How does a small helical protein hold on to a surface that offers it mostly alanines, a proline, methionines and a few other greasy side chains, with backbone and some polar groups scattered between them? That is the problem posed by our site, on a nitroreductase domain-containing protein from Lactobacillus.

Here is the target: MKFTKLLKSRKSIRTYTGKPADKKQVKKIIEAAELAPVACGLYENYQLTIINDPKLLKEIDQEAAMIFGDLESHPLYGVPTLILVSAKKQDEMAYASAGIIAHNMVLAAENKGLGACYLFGAAAALAAHPETVMKLDLPAGFMPVCGVGIGETEEELTIRDQKLDRIGINEI

And here is our starting minibinder, 74 residues long: QEELVRKAQEALERMRELKPYVKDDPEAKREFFRQAFVFLEYIRELMATAKAGDWEEPVRLGREFRALLREAAQ

This is the structural model for those sequences.
Amino acid sequence: MKFTKLLKSRKSIRTYTGKPADKKQVKKIIEAAELAPVACGLYENYQLTIINDPKLLKEIDQEAAMIFGDLESHPLYGVPTLILVSAKKQDEMAYASAGIIAHNMVLAAENKGLGACYLFGAAAALAAHPETVMKLDLPAGFMPVCGVGIGETEEELTIRDQKLDRIGINEI
Amino acid sequence: QEELVRKAQEALERMRELKPYVKDDPEAKREFFRQAFVFLEYIRELMATAKAGDWEEPVRLGREFRALLREAAQ
């Protein structure tokens, strides 16, 4: 897909069939993550955790719903795959770098016809559930910062006539 | 590590003190959730600095925090 067409088609997908991305698709998404710029070029400060286990995904979803105060909600939107971005030393630079990594993954997934959504709140909610963080088996010093849900969707990614001029701009 | 546990516990104590007022006092509600955010920052650091396999304190603290949130919502 041409880059401009991708930007005009990209949206946060919140409806999934439950079919995960295959291994080749996931590999391409991870390649996109590895090509993101990170602070000081220190890629060793970041970790990706790929979660396909439906039981763990349900657990994370329910835990986030509890923290958000709406037990009937589904903060993971039924994604069949979650890729968490964890960082060593969770400072402002790490949060910025992790966001760039995550958005590269969103673009790569949707460029291949998969649904994707950026997930900050659900990843942040993990801090309230150390038992669940233990299951991620992260290297020492790493904690989740954000994530991306990906998977098959019946929603079509077509060019949309989106409103522009919503960000304040001044020229100096 | 002992300092991070103490700080997280202090945030929990402040949350407990504010809990009875959360439903009826907007100032108490705001401060309750500010303390919840403070707690989350300390527990993240505690987990990040904990030795591999030594998660008893973060697990205990997380359990207490979640109980406070549930009680405040009721």

Every structure and every verdict we will see comes from computation, and no affinity has been measured.

The binder uses its second and third helices. From helix 2, L40, R44 and M47 gather around the target's A127, while A48 meets the target's G141. From helix 3, W55 and P58 rest on the target's P130, and R63 and R66 pair with its E131. Each trial modifies the best design so far, which we call the parent.

We begin with M47Y and R70A, which score far below the parent. In helix 2, M47 lies against target A127, P130, V133 and M143, whereas R70 in helix 3 only grazes target M66. A rigid ring may fit badly where methionine can bend, but the variant has no reliable docked structure, and we cannot separate the replacements.

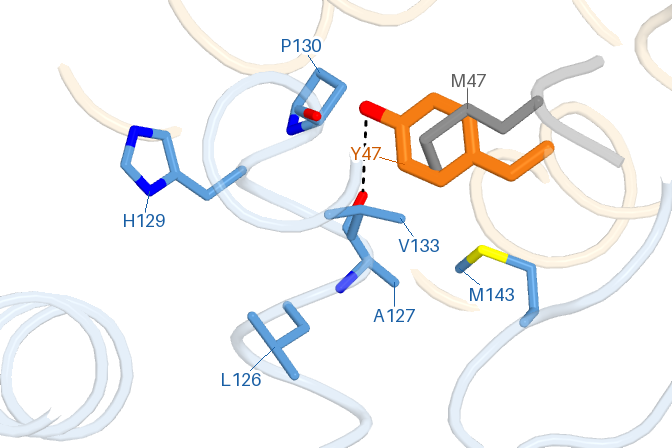
M47Y near target A127, P130, V133 and M143, with the old side chain gray, the new one orange and the target blue. Dashes in these pictures mark polar contacts in a single prediction; some don't hold up in repeat predictions, and the text doesn't count them.

Trial 2, I43L with F65W, is expected to hurt badly. I43 skims target A127 and P130, and F65 sits on target A128. Tryptophan could be too large there, although with no trustworthy placement of the binder, that is a guess.

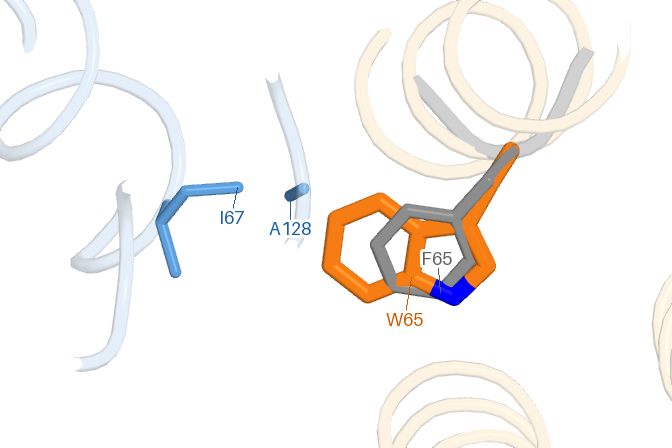
F65W beside target I67 and A128.

W55I with R66V also falls far below the parent. W55 covers target P130, V133 and M134, and R66 makes both the E131 salt bridge and a hydrogen bond to the target's A128 backbone. Short, branched side chains would presumably reach less of this, and the binding mode becomes uncertain.

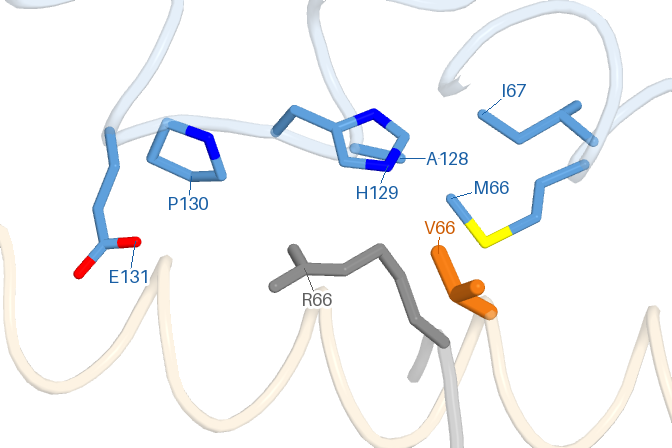
R66V with target M66, A128, H129 and E131.

Trial 4 combines I43V and A48R in helix 2, and scores below the parent. Valine keeps just a faint touch on target A127. Arginine reaches the target's K88 backbone, Q90 and M143, but alanine's backbone-to-backbone hydrogen bond with target G141 disappears. Extra contacts, then, need not mean a better design.

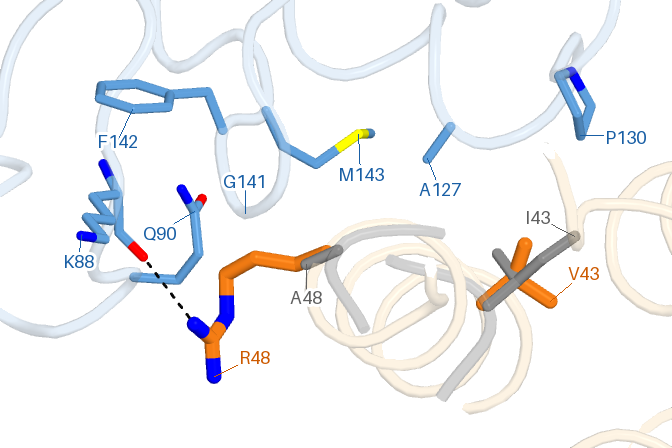
A48R and I43V with target K88, Q90, A127, G141 and M143.

R70F by itself is expected to hurt. Arginine's slight contact with target M66 gives way to a ring with no consistent partner, too small a change in contacts to explain the loss.

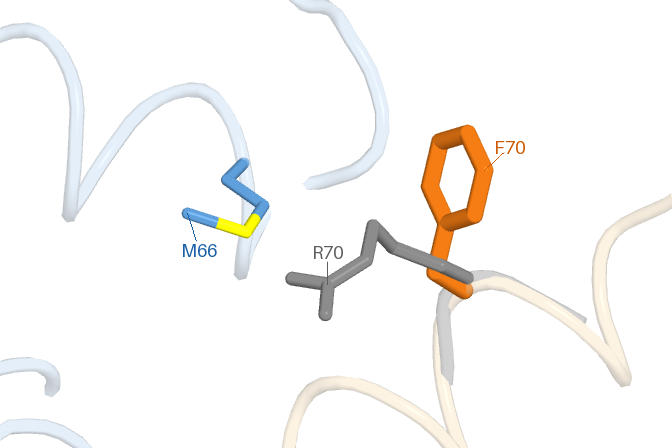
R70F near target M66.

In trial 6, G62W scores below the parent. This helix 3 glycine lies just off target A128 and P130, and tryptophan presses on both, plus H129. The binder shifts: F33 and L40 find target G69 and I67, but L40 and M47 leave target A127, and R44 leaves target M143. The ring seems to act as a wedge.

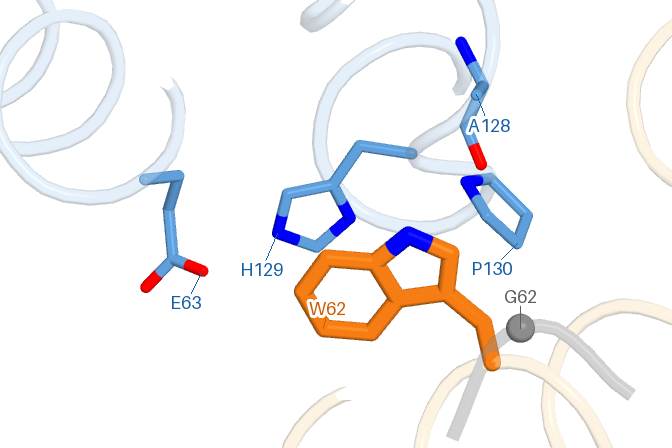
G62W against target A128, H129 and P130.

With A48H alone, we again land below the parent. Histidine touches target Q90 and bonds to the G141 backbone, but alanine's packing and backbone-to-backbone bond there are gone, and R44 comes off target M143. Both larger residues at 48 lose that backbone pairing, which suggests a small one suits this loop.

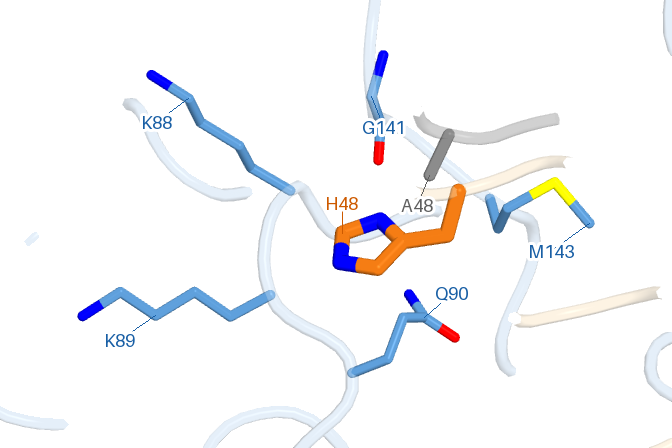
A48H near target Q90, G141 and M143.

Trial 8, R44V with R63N, is expected to hurt severely, and yields no dependable complex. R44 lies along target A127 and M143 and bonds to the P144 backbone; R63 forms a salt bridge with target E131. We lose reach and positive charge on both helices, and either loss could be responsible.

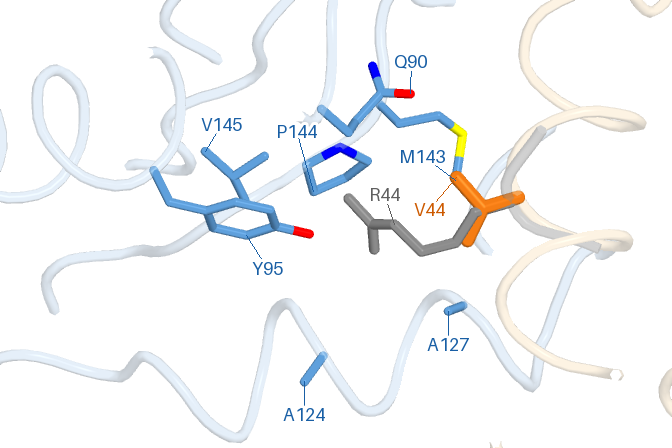
R44V among target Q90, Y95, A127, M143 and P144.

Next, L40A with M47Q scores above the parent. Alanine gives up leucine's packing on target A127 and A128. Glutamine keeps methionine's contacts with target P130 and M143, and its amide adds a hydrogen bond to the A127 backbone. F33 and F37 settle onto target I67, though R66 loses its bonds to target A128 and E131. Less bulk at 40 may let the helix sit closer, but the credit belongs to the pair, and both go into the new parent.

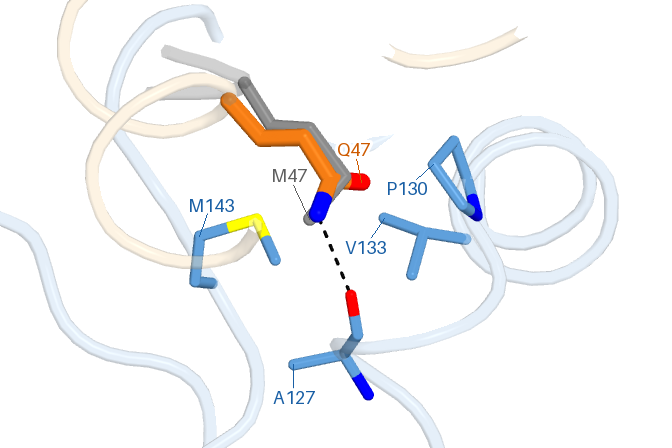
M47Q with target A127, P130, V133 and M143.

Trial 10, F33V with R66W, scores about level with that parent. Valine loses most of phenylalanine's grip on the target's I67 region. Tryptophan trades what is now a salt bridge with target E63 for broader packing, including I67, and a hydrogen bond to H129. Gains and losses may cancel, and we keep neither.

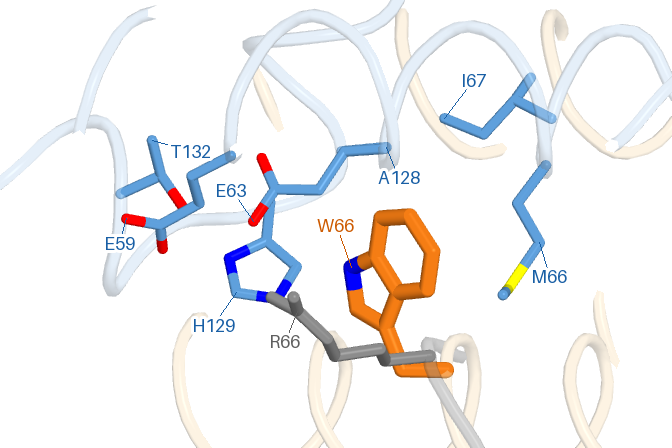
R66W among target E63, M66, I67 and H129.

For W55Q with P58I, both in helix 3, little change is expected. Glutamine retains target M134 but lets go of P130 and V133, while isoleucine rests on target P130 just as proline does. So the big ring is dispensable, at least in this combination. The parent stays.

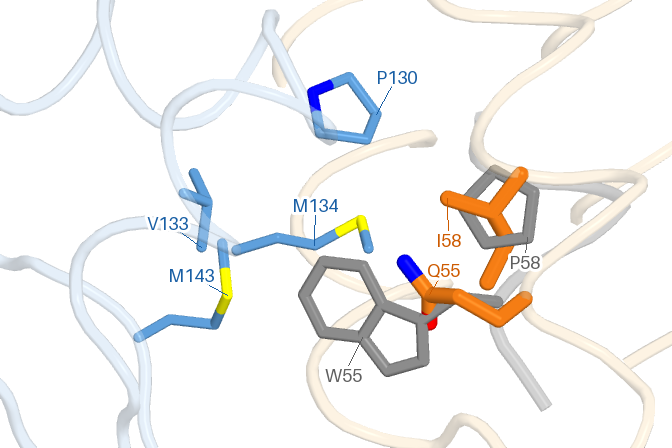
W55Q and P58I near target P130, V133 and M134.

R63S with F65L also comes out roughly even, and is set aside. Serine drops the salt bridge to target E131, and leucine only brushes the target's I67 and A128, where phenylalanine packs. Notice that R66 picks up E131, which may cushion the loss.

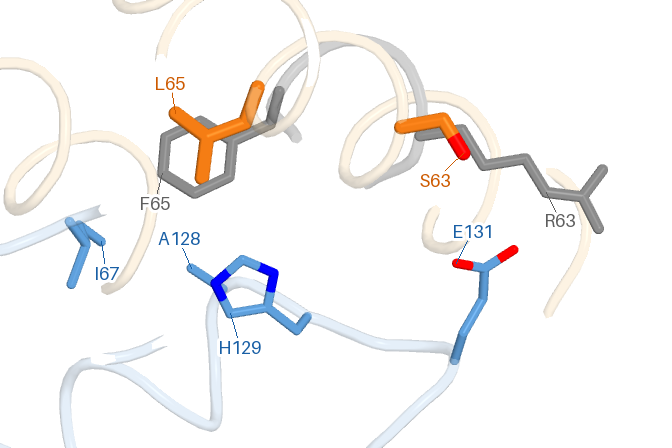
F65L and R63S with target I67, A128, H129 and E131.

Trial 13, F65W with R70H, scores far below the parent, without a credible docked structure. F65 nestles among target I67, A128 and H129, while R70 hardly reaches the target. Both designs with W65 have now fared very poorly, hinting at a size limit, though neither isolates it.

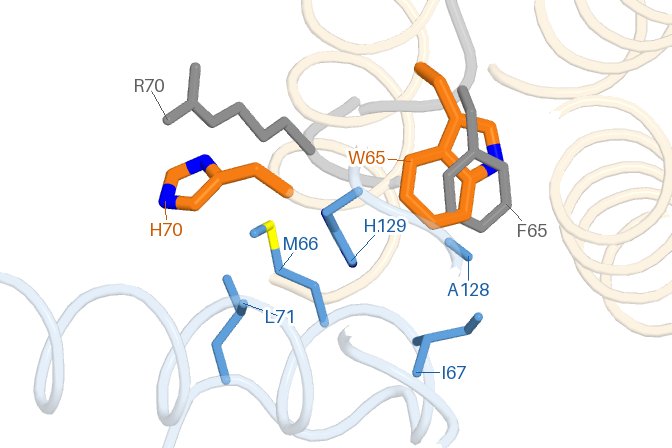
F65W and R70H near target M66, I67, A128 and H129.

L69Y, in helix 3, is expected to hurt a great deal. Leucine packs on target M66 and I67; tyrosine does too, and adds hydrogen bonds to the backbone of target M66, I67 and G69. Yet F33 loses target I67, and I43 loses target A128. Making room for the ring apparently costs more than those bonds repay.

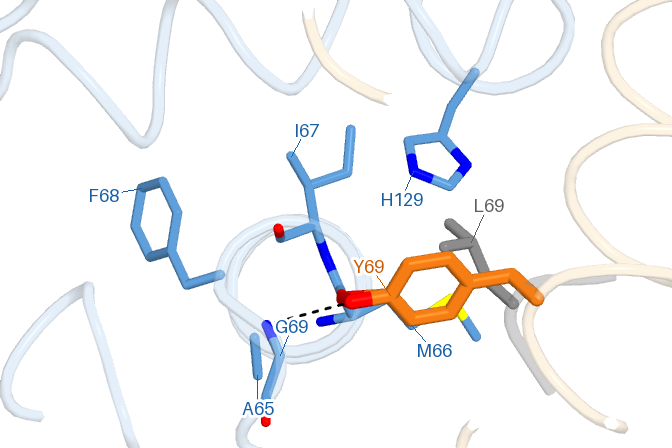
L69Y beside target M66, I67 and G69.

Trial 15, I43S, scores above the parent. Isoleucine's packing on target A128 gives way to a hydrogen bond from serine to the A127 backbone. A40 now rests on target A128, and R66 bonds to target H129. Leucine and valine, tried earlier in pairs, have no hydroxyl, so being both small and polar may be what counts. We carry S43 forward.

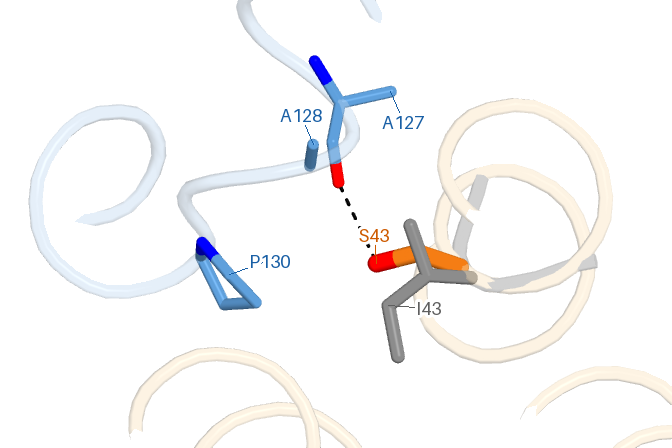
I43S with target A127, A128 and P130.

P58I, now on its own, is expected to help, and we keep it. Isoleucine, like proline, packs on target P130, but V59 gains target M134 as W55 withdraws from target P130 and V133. Removing proline may relax the start of helix 3. In trial 11, W55Q might have masked this benefit, though the parent differed too.

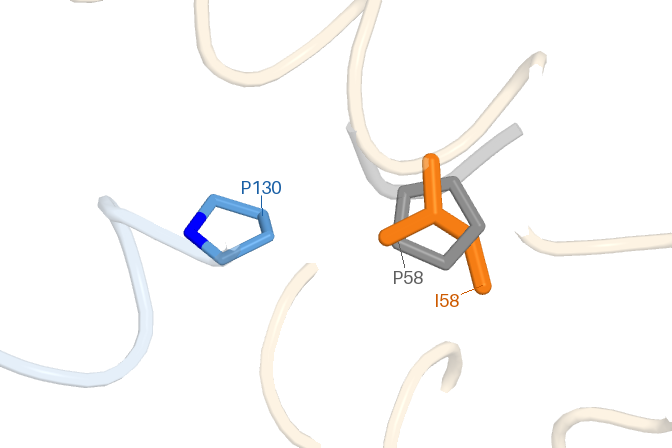
P58I against target P130.

That gives us our best design, carrying L40A, I43S, M47Q and P58I. It scores far above the start, and its interface is predicted with confidence.

Its sequence is: QEELVRKAQEALERMRELKPYVKDDPEAKREFFRQAFVFAEYSRELQATAKAGDWEEIVRLGREFRALLREAAQ

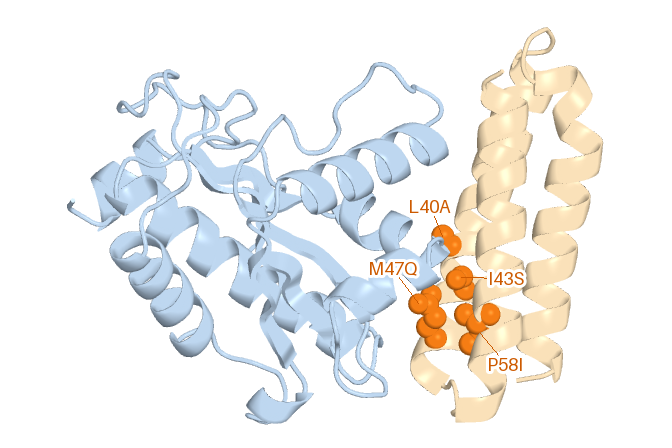
The final complex, with the target pale blue, the binder pale orange and the side chains that differ from the start as orange spheres.

So what does this target want? The predictions favor hydrogen bonds to its A127 backbone, from a small serine at binder position 43 and a flexible glutamine at 47, with alanine alongside at 40. Around that polar center they favor hydrophobic cover: the binder's F33, F37, F65 and L69 on target I67, and its I58 and V59 on target P130 and M134. Long arginines complete the modelled interface, R44 bonding to target Q90 and Y95, and R63 pairing with target E131, although 63, like 55 and 66, can change in some combinations.

What the predictions mainly discourage is added bulk: tryptophan at binder position 62, tyrosine at 69, larger residues at 48, phenylalanine at 70 and, on paired evidence only, tyrosine at 47 and tryptophan at 65. They favor side chains that let the two helices lie close, even when a bigger one would make more contacts.